Biochemist: The target is slr1840, an uncharacterized protein from Synechocystis sp. Its sequence is: MRQILIAPDSFKGTLSAGEVCQIALDVLAPEFDCVAHPLADGGEGTLEAIANNLDGQWQTVRVQGPLPDQTVDACYLWLPQEETAVIEMARASGLPLVPVGEHNPEIATSYGTGELITHAARRGAKQIQLAIGGSATNDAGLGLLMALGWQFLDSQGQSVGWGGQALGKVAEIIPPVLNAFPQVTVLCDVTNPFYGANGAAQVYAPQKGADPAMVQRLDQGLRHFARVVREFDGFEINFPRAGAAGGMGGGVAWALETKIESGFTAIAKLTQLEQAMAGCDLVITGEGCFDHQSPQGKVVGGVLELAKKINKPAIIVAGQCQLSQTVLPNVLKIFSLVGPDMPLEKALQHPQTALKKRLVQVKQYLIQSQN

Our starting design is a 109-residue minibinder: SDEVEVLAHQIRYLAKDIFYIANYLKKRGDKDAADKLRELAPRILDLAEKFEETGNPEYLKQVAELVEEVAELIDEILEMAEKTGDPHLAKFAEQLAEFIEELAERLEK

This is the structural model for those sequences.
Amino acid sequence: MRQILIAPDSFKGTLSAGEVCQIALDVLAPEFDCVAHPLADGGEGTLEAIANNLDGQWQTVRVQGPLPDQTVDACYLWLPQEETAVIEMARASGLPLVPVGEHNPEIATSYGTGELITHAARRGAKQIQLAIGGSATNDAGLGLLMALGWQFLDSQGQSVGWGGQALGKVAEIIPPVLNAFPQVTVLCDVTNPFYGANGAAQVYAPQKGADPAMVQRLDQGLRHFARVVREFDGFEINFPRAGAAGGMGGGVAWALETKIESGFTAIAKLTQLEQAMAGCDLVITGEGCFDHQSPQGKVVGGVLELAKKINKPAIIVAGQCQLSQTVLPNVLKIFSLVGPDMPLEKALQHPQTALKKRLVQVKQYLIQSQN
Amino acid sequence: SDEVEVLAHQIRYLAKDIFYIANYLKKRGDKDAADKLRELAPRILDLAEKFEETGNPEYLKQVAELVEEVAELIDEILEMAEKTGDPHLAKFAEQLAEFIEELAERLEK
């Protein structure tokens, strides 16, 4: 019996990676030996994808939310066998936690994300995978670091407080004793530097509620903080990826010496995707849009690159994809949810039906090739 | 290995702590102690990198020797300042002692 690895991304806005896997299992499993391996790229659905692949324990912690008077129950995934915690910043400090009309990166704090890290460290984590997408903040990780014991003081010796507005006030840095703190890896695919025309404030603060005047104040705060850090210990914080999550990438790289990895690479390593794929005869992968509005299909691209590396054939199931643009040597066939029998509008309204229809065609194709 | 990477990370954090304590001492007026720590911290960091690259326990032995030098210096400062107390420095001294004990146990295996 042919063994098939089902390794998709979510069809964003319509189906989770786990739902895609379940539909594929329902259609294919009677005839084929299917293994579900839902994936993510470090953004939405990352914890759920990992929890579907590994024995993990959800940890729920009452922490500081993005707004100063807000607490939230945020969860992270504890992986005891791996001695690893997987934390999504957005669950404690994310933009979706902020009510409509209250978005303000000058006020929003990353403190709650630091509280999750502290909890994971106390739980025994030796490593932390920190996904930083979807943040509400532009504080360079200042709140996170304060939760870890860092003090940031103004010229009067008082705490600068929270939020992006605090960055320009920093005059003195008092670090904690870091001893035995877990290694933190940041899951990041953004390449923006800390400040400047392509920096965190200029590019991303508008999405978080900043008007043009606020963008300029936030960028000036980041520049000031970068100068203070350079004077403090010589670290040059304005490097590629440092601008991720409102400067979080730079702040934690400086303070915690974090590694930075692509989200897909980190998740693939953690879930042992290569080992799972090596045990299969064929890989089915997919996403909502292969090369259209999404930023590149990092999961599909990564799965295909790995499948090529270890000589495994692949089938792609995508939302709407121009098949002629994506022919690869190890790809047997590409199935698009959108087509003459399933117009785009119908596929978006009925994504489960559209996917199931194409997977039946995948099954028929595979049965013919089995003979 | 994972164990080599975890330990190398702990050594790098210790080197960072030593550098920060040197800055703290300089601001409090103890320039001689600060200069000694600033000389030792980059040497410890270099050994951590070599240990991470090779897994060779000889680099851990050298780290332990340098950390003991740091610990002796900190203990001397705490004895001289006993009437005023320094909780930040005392916490760092506890960290050094615990780390030295951990390295000794690992090197015996």

What is the site like?

Structural biologist: It combines a largely nonpolar target loop, Pro175 to Phe181, with nearby Trp150, Phe232 and Leu256 and the acidic Asp233 and Glu257. The binder faces it mainly with helix 1, helped by helix 4. Every structure and binding effect we discuss is computed, with nothing measured at the bench.

Biochemist: What does the binder swap p.Lys91Ile do?

Structural biologist: Predicted binding is essentially unchanged. Lys91, in helix 4, has no lasting target contact, while isoleucine rests against the target's Val177. Elsewhere, binder Asp17 lets go of target Leu178, so gains and losses may cancel. The start remains our working design, the base for further swaps.

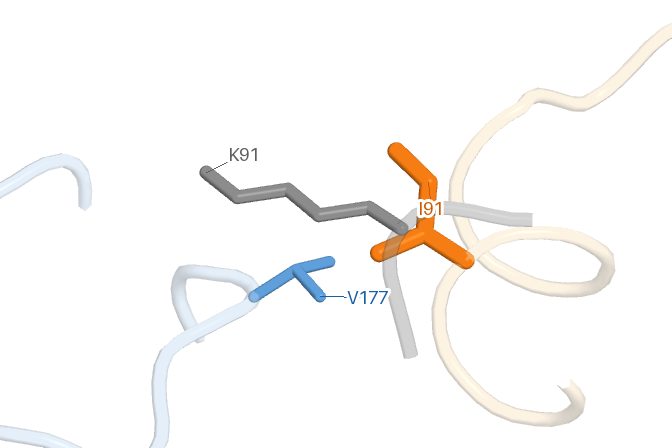
The p.Lys91Ile swap beside target Val177, with the old side chain gray, the new one orange and the target blue. The close-ups each come from a single predicted structure, whose polar contacts are dashed; the description keeps to bonds found in a majority of the models.

Biochemist: And p.Leu45Phe?

Structural biologist: That mutant also comes out level. Phenylalanine reaches from helix 2 to the target's Glu257, which leucine does not steadily touch, but a nonpolar ring probably offers a carboxylate little. Leucine stays.

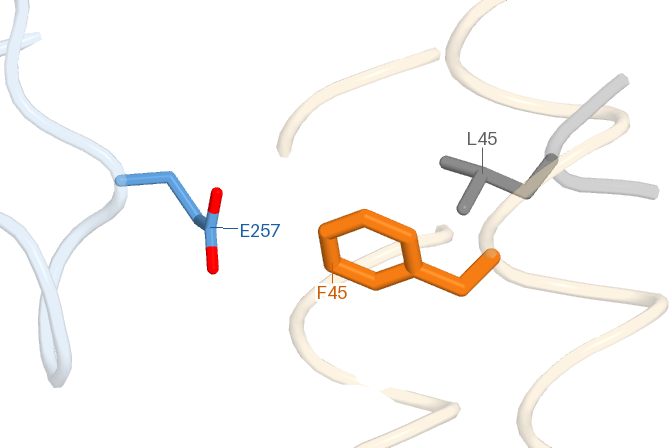
The p.Leu45Phe swap with target Glu257.

Biochemist: What about p.Leu45His?

Structural biologist: It comes out ahead in the prediction. Histidine hydrogen-bonds to target Glu257, which neither the leucine nor the phenylalanine side chain can do. That suggests a polar partner matters more here than simply reaching the acid. His45 joins the working design.

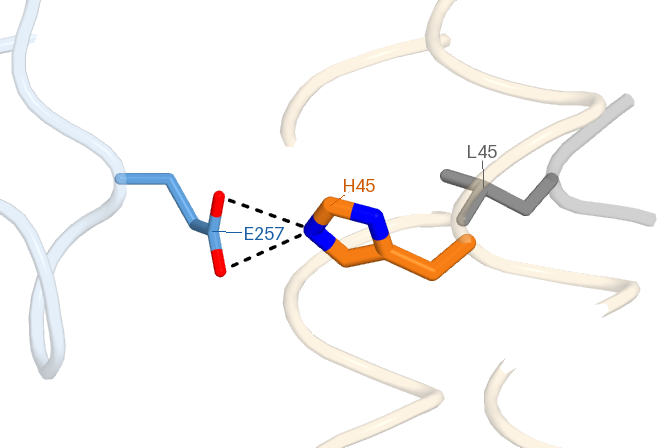
The p.Leu45His swap with target Glu257.

Biochemist: How does p.Tyr13Trp + p.Gln95Phe fare?

Structural biologist: Predicted binding is much weaker. In helix 1, Tyr13 nestles among target Trp150, Pro176, Leu178 and Phe181, hydrogen-bonding to Pro176's backbone. Of these, tryptophan keeps only Leu178, and leans on Ala255 and Leu256 instead. In helix 4, position 95 trades target Val177 for Asn179. Binder Arg12 also loses its salt bridge to Glu257. The blame cannot be divided between the swaps, and neither is kept.

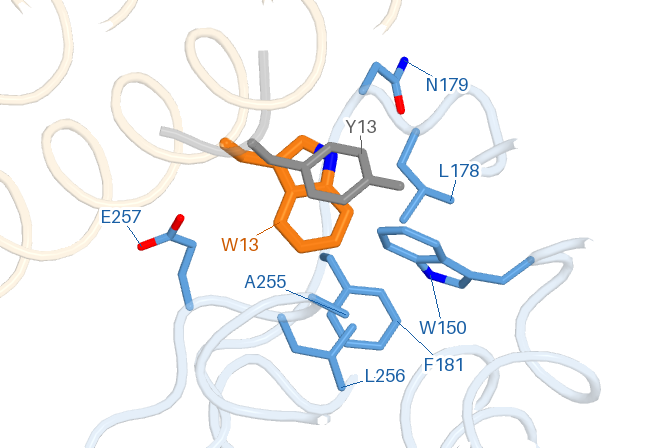
The p.Tyr13Trp swap among target residues including Trp150, Leu178, Phe181 and Leu256.

Biochemist: And p.Val6Glu + p.His88Arg?

Structural biologist: This mutant has stronger predicted binding. Val6, in helix 1, has no regular partner, whereas glutamate forms a salt bridge with target Lys126. His88, in helix 4, only grazes target Val177, while the longer arginine lies against it and hydrogen-bonds to Pro175's backbone. Either or both could be responsible, and both enter the working design.

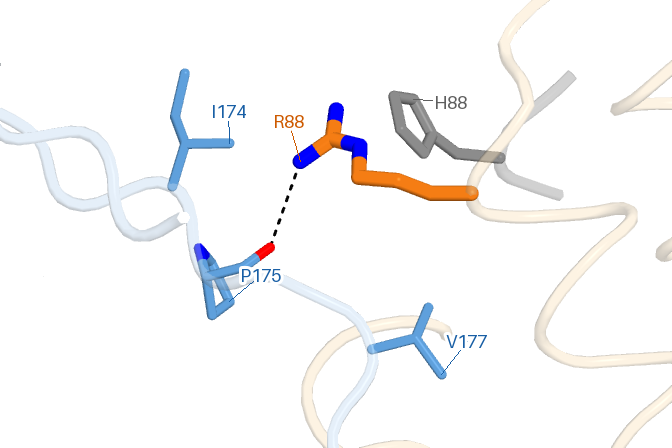
The p.His88Arg swap near target Ile174, Pro175 and Val177, with the old binder overlaid on the new pose.

Biochemist: What happens with p.Tyr13Phe?

Structural biologist: It falls behind in the prediction. Both rings touch target Leu178, Phe181, Leu256 and Glu257, but tyrosine also makes a backbone hydrogen bond, now to Leu256. The missing hydroxyl is the likely cost, so tyrosine stays.

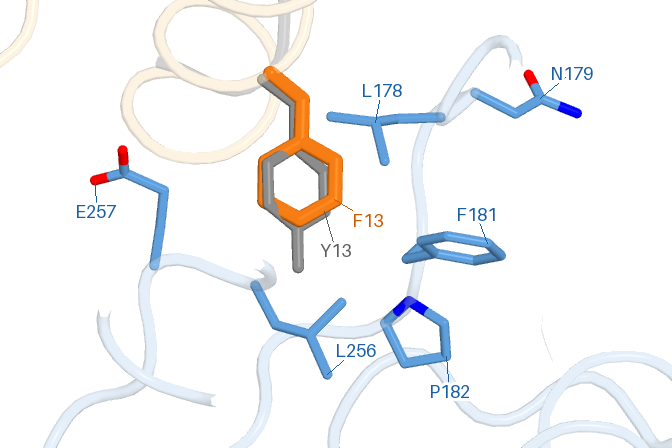
The p.Tyr13Phe swap among target residues including Leu178, Phe181, Leu256 and Glu257.

Biochemist: How about p.Pro42Trp?

Structural biologist: Binding is predicted to be weaker. Pro42, in helix 2, does not consistently meet the target. Tryptophan adds a hydrogen bond to the backbone of target Asp233, but the binder shifts, separating its Glu6, Tyr13 and Lys16 from target Lys126, Glu257 and Leu178, respectively. The new bond apparently fails to compensate, and the swap is dropped.

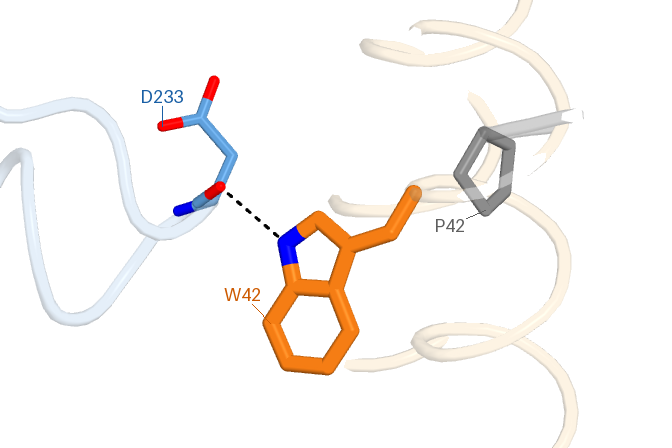
The p.Pro42Trp swap with target Asp233.

Biochemist: And p.Pro42Glu?

Structural biologist: The prediction puts it far behind the working design. Like proline, glutamate finds no stable partner, and the same pairings are disturbed, although binder Glu6 still touches target Lys126 without a salt bridge. Local contacts do not explain the drop.

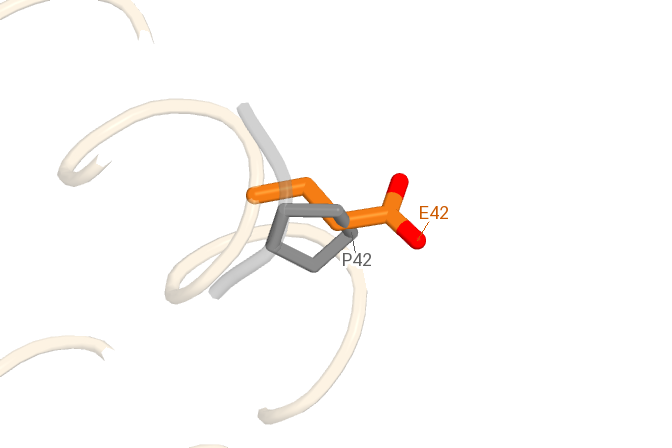
The p.Pro42Glu swap, with no target residue near enough to draw.

Biochemist: What does p.Pro42Tyr give?

Structural biologist: Much weaker predicted binding again. Tyrosine makes no lasting contact, and binder Glu6 and Glu52 lose salt bridges to target Lys126 and Lys259. Since aromatic and acidic replacements all suffer, proline may support a local shape that positions the interface. It stays.

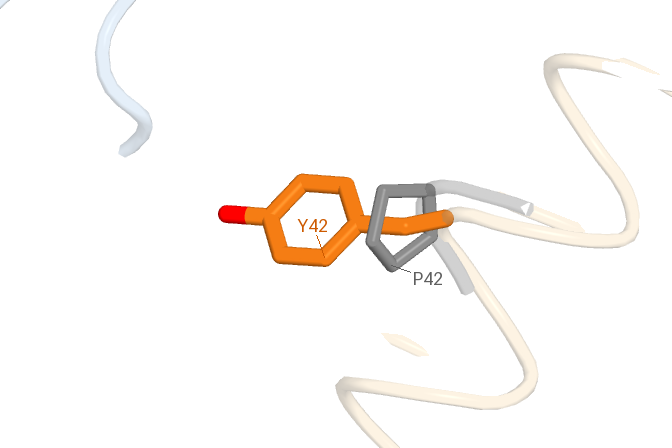
The p.Pro42Tyr swap, with no target residue within drawing range.

Biochemist: Back in helix 1, what about p.His9Arg?

Structural biologist: The prediction is about even. Arginine keeps histidine's contact with target Gln183 and adds hydrogen bonds to it and to Phe181's backbone. However, the binder repositions, and its Tyr13 and Lys16 leave target Leu178, perhaps offsetting the gain. The working design keeps His9.

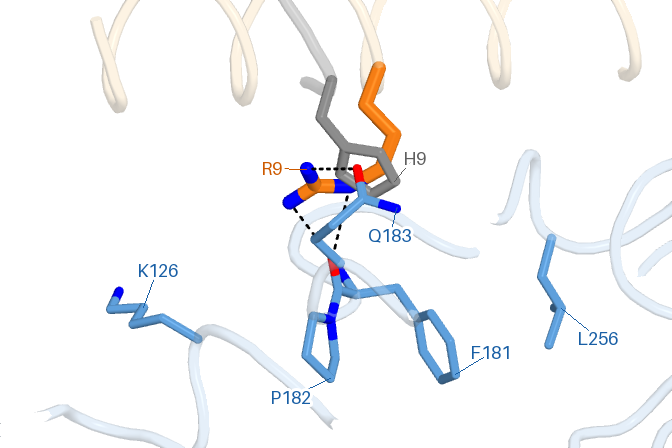
The p.His9Arg swap near target residues including Phe181, Pro182 and Gln183.

Biochemist: And p.Asp17Leu?

Structural biologist: This mutant comes out far ahead in the prediction. Asp17, in helix 1, hydrogen-bonds to the backbone of target Leu178 and Asn179, but holds a charge against nonpolar Val177 and Leu178. Leucine instead settles on Pro175 and Val177, plausibly covering greasy surface without the cost of stripping water from a carboxylate. The binder also moves: its His9 and Arg12 gain backbone hydrogen bonds to target Leu256 and Glu257, while Glu6 loses its salt bridge. Leu17 is carried forward.

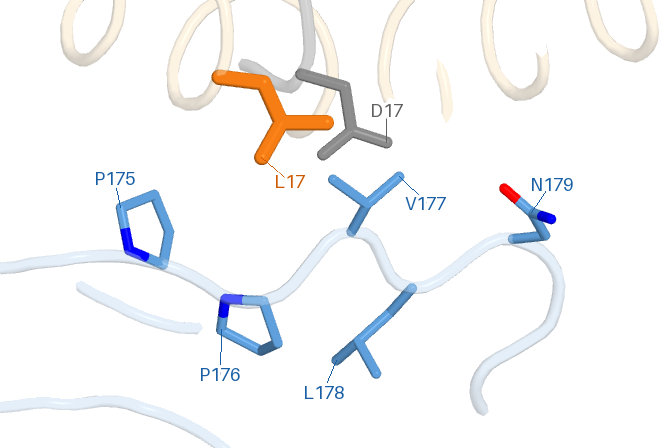
The p.Asp17Leu swap against the target loop from Pro175 to Asn179.

Biochemist: How does p.Tyr13Met compare?

Structural biologist: Predicted binding is far weaker. Tyr13 now sits against target Trp150 and Leu178 and hydrogen-bonds to Pro176's backbone. Methionine retains Leu178 and reaches Leu256 and Glu257, but gives up Trp150 and the bond. Taken with the phenylalanine result, this suggests the pocket prefers a ring bearing a hydroxyl. Tyr13 remains.

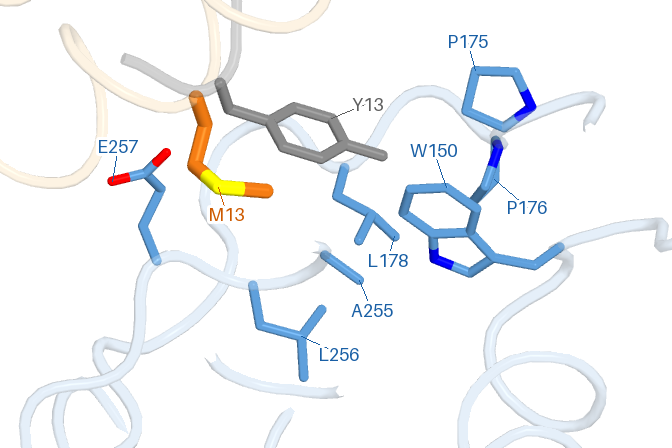
The p.Tyr13Met swap among target residues including Trp150, Pro176, Leu178 and Leu256.

Biochemist: What about p.Phe19Asn + p.Phe99Gln?

Structural biologist: There is no clear change in predicted binding. In helix 1, asparagine touches target Phe232 and Asp233, as phenylalanine does. In helix 4, Phe99 lies along target Val177, Leu178 and Asn179, whereas glutamine keeps Val177 and hydrogen-bonds to Leu178's backbone. Both positions may be tolerant, or the effects may cancel. Neither swap is adopted.

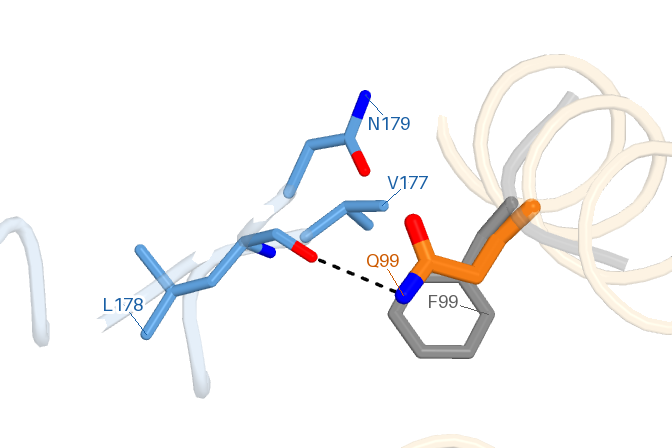
The p.Phe99Gln swap beside target Val177, Leu178 and Asn179.

Biochemist: And p.Arg88His?

Structural biologist: Restoring histidine roughly ties in the prediction. Arg88 now forms a salt bridge with target Glu172, and histidine rests on Ile174 instead. Arginine stays, though it seems dispensable in this pose, which does not settle its earlier contribution alongside Glu6.

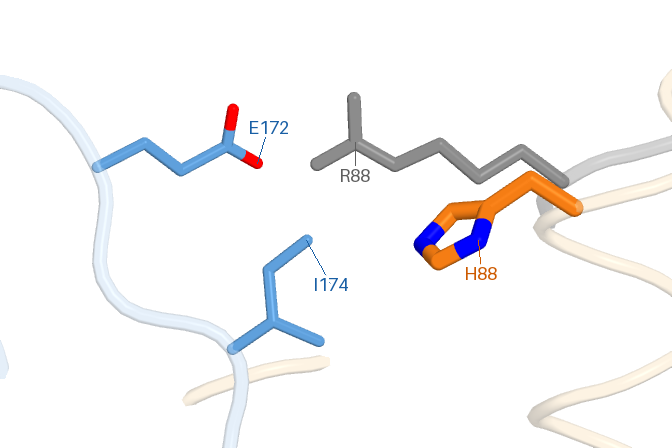
The p.Arg88His swap with target Glu172 and Ile174.

Biochemist: Which design leads overall?

Structural biologist: The one carrying p.Val6Glu + p.Asp17Leu + p.Leu45His + p.His88Arg, with a confidently modelled interface and much stronger predicted binding than the start: SDEVEELAHQIRYLAKLIFYIANYLKKRGDKDAADKLRELAPRIHDLAEKFEETGNPEYLKQVAELVEEVAELIDEILEMAEKTGDPRLAKFAEQLAEFIEELAERLEK

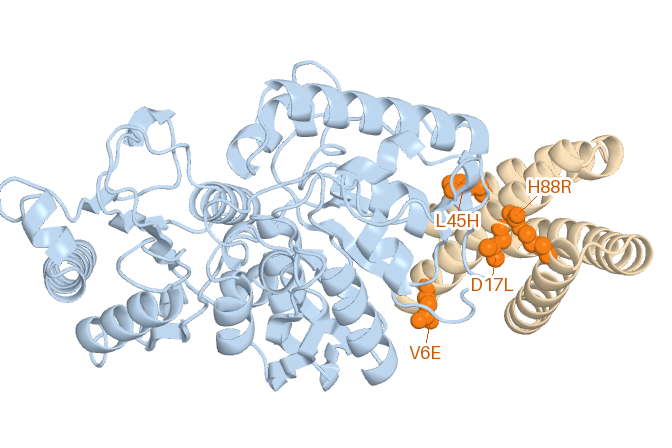
The whole final complex, with the target pale blue, the binder pale orange and side chains differing from the start as orange spheres.

Biochemist: So what does this target want from a binder?

Structural biologist: The predictions favor an interface carried by helix 1, with nonpolar leucine at 17 against target Pro175 and Val177, and tyrosine at 13 supplying both a ring and a hydrogen bond to the target backbone. They favor polar partners for target Glu257: histidine at 45, alongside the salt bridges from binder Arg12 and Lys16, which no mutant tests. Helix 4 covers the target's Val177 region, with some latitude at binder positions 88 and 91. They disfavor aspartate against the nonpolar loop and replacing binder Tyr13 or Pro42, even though that proline has no lasting target contact.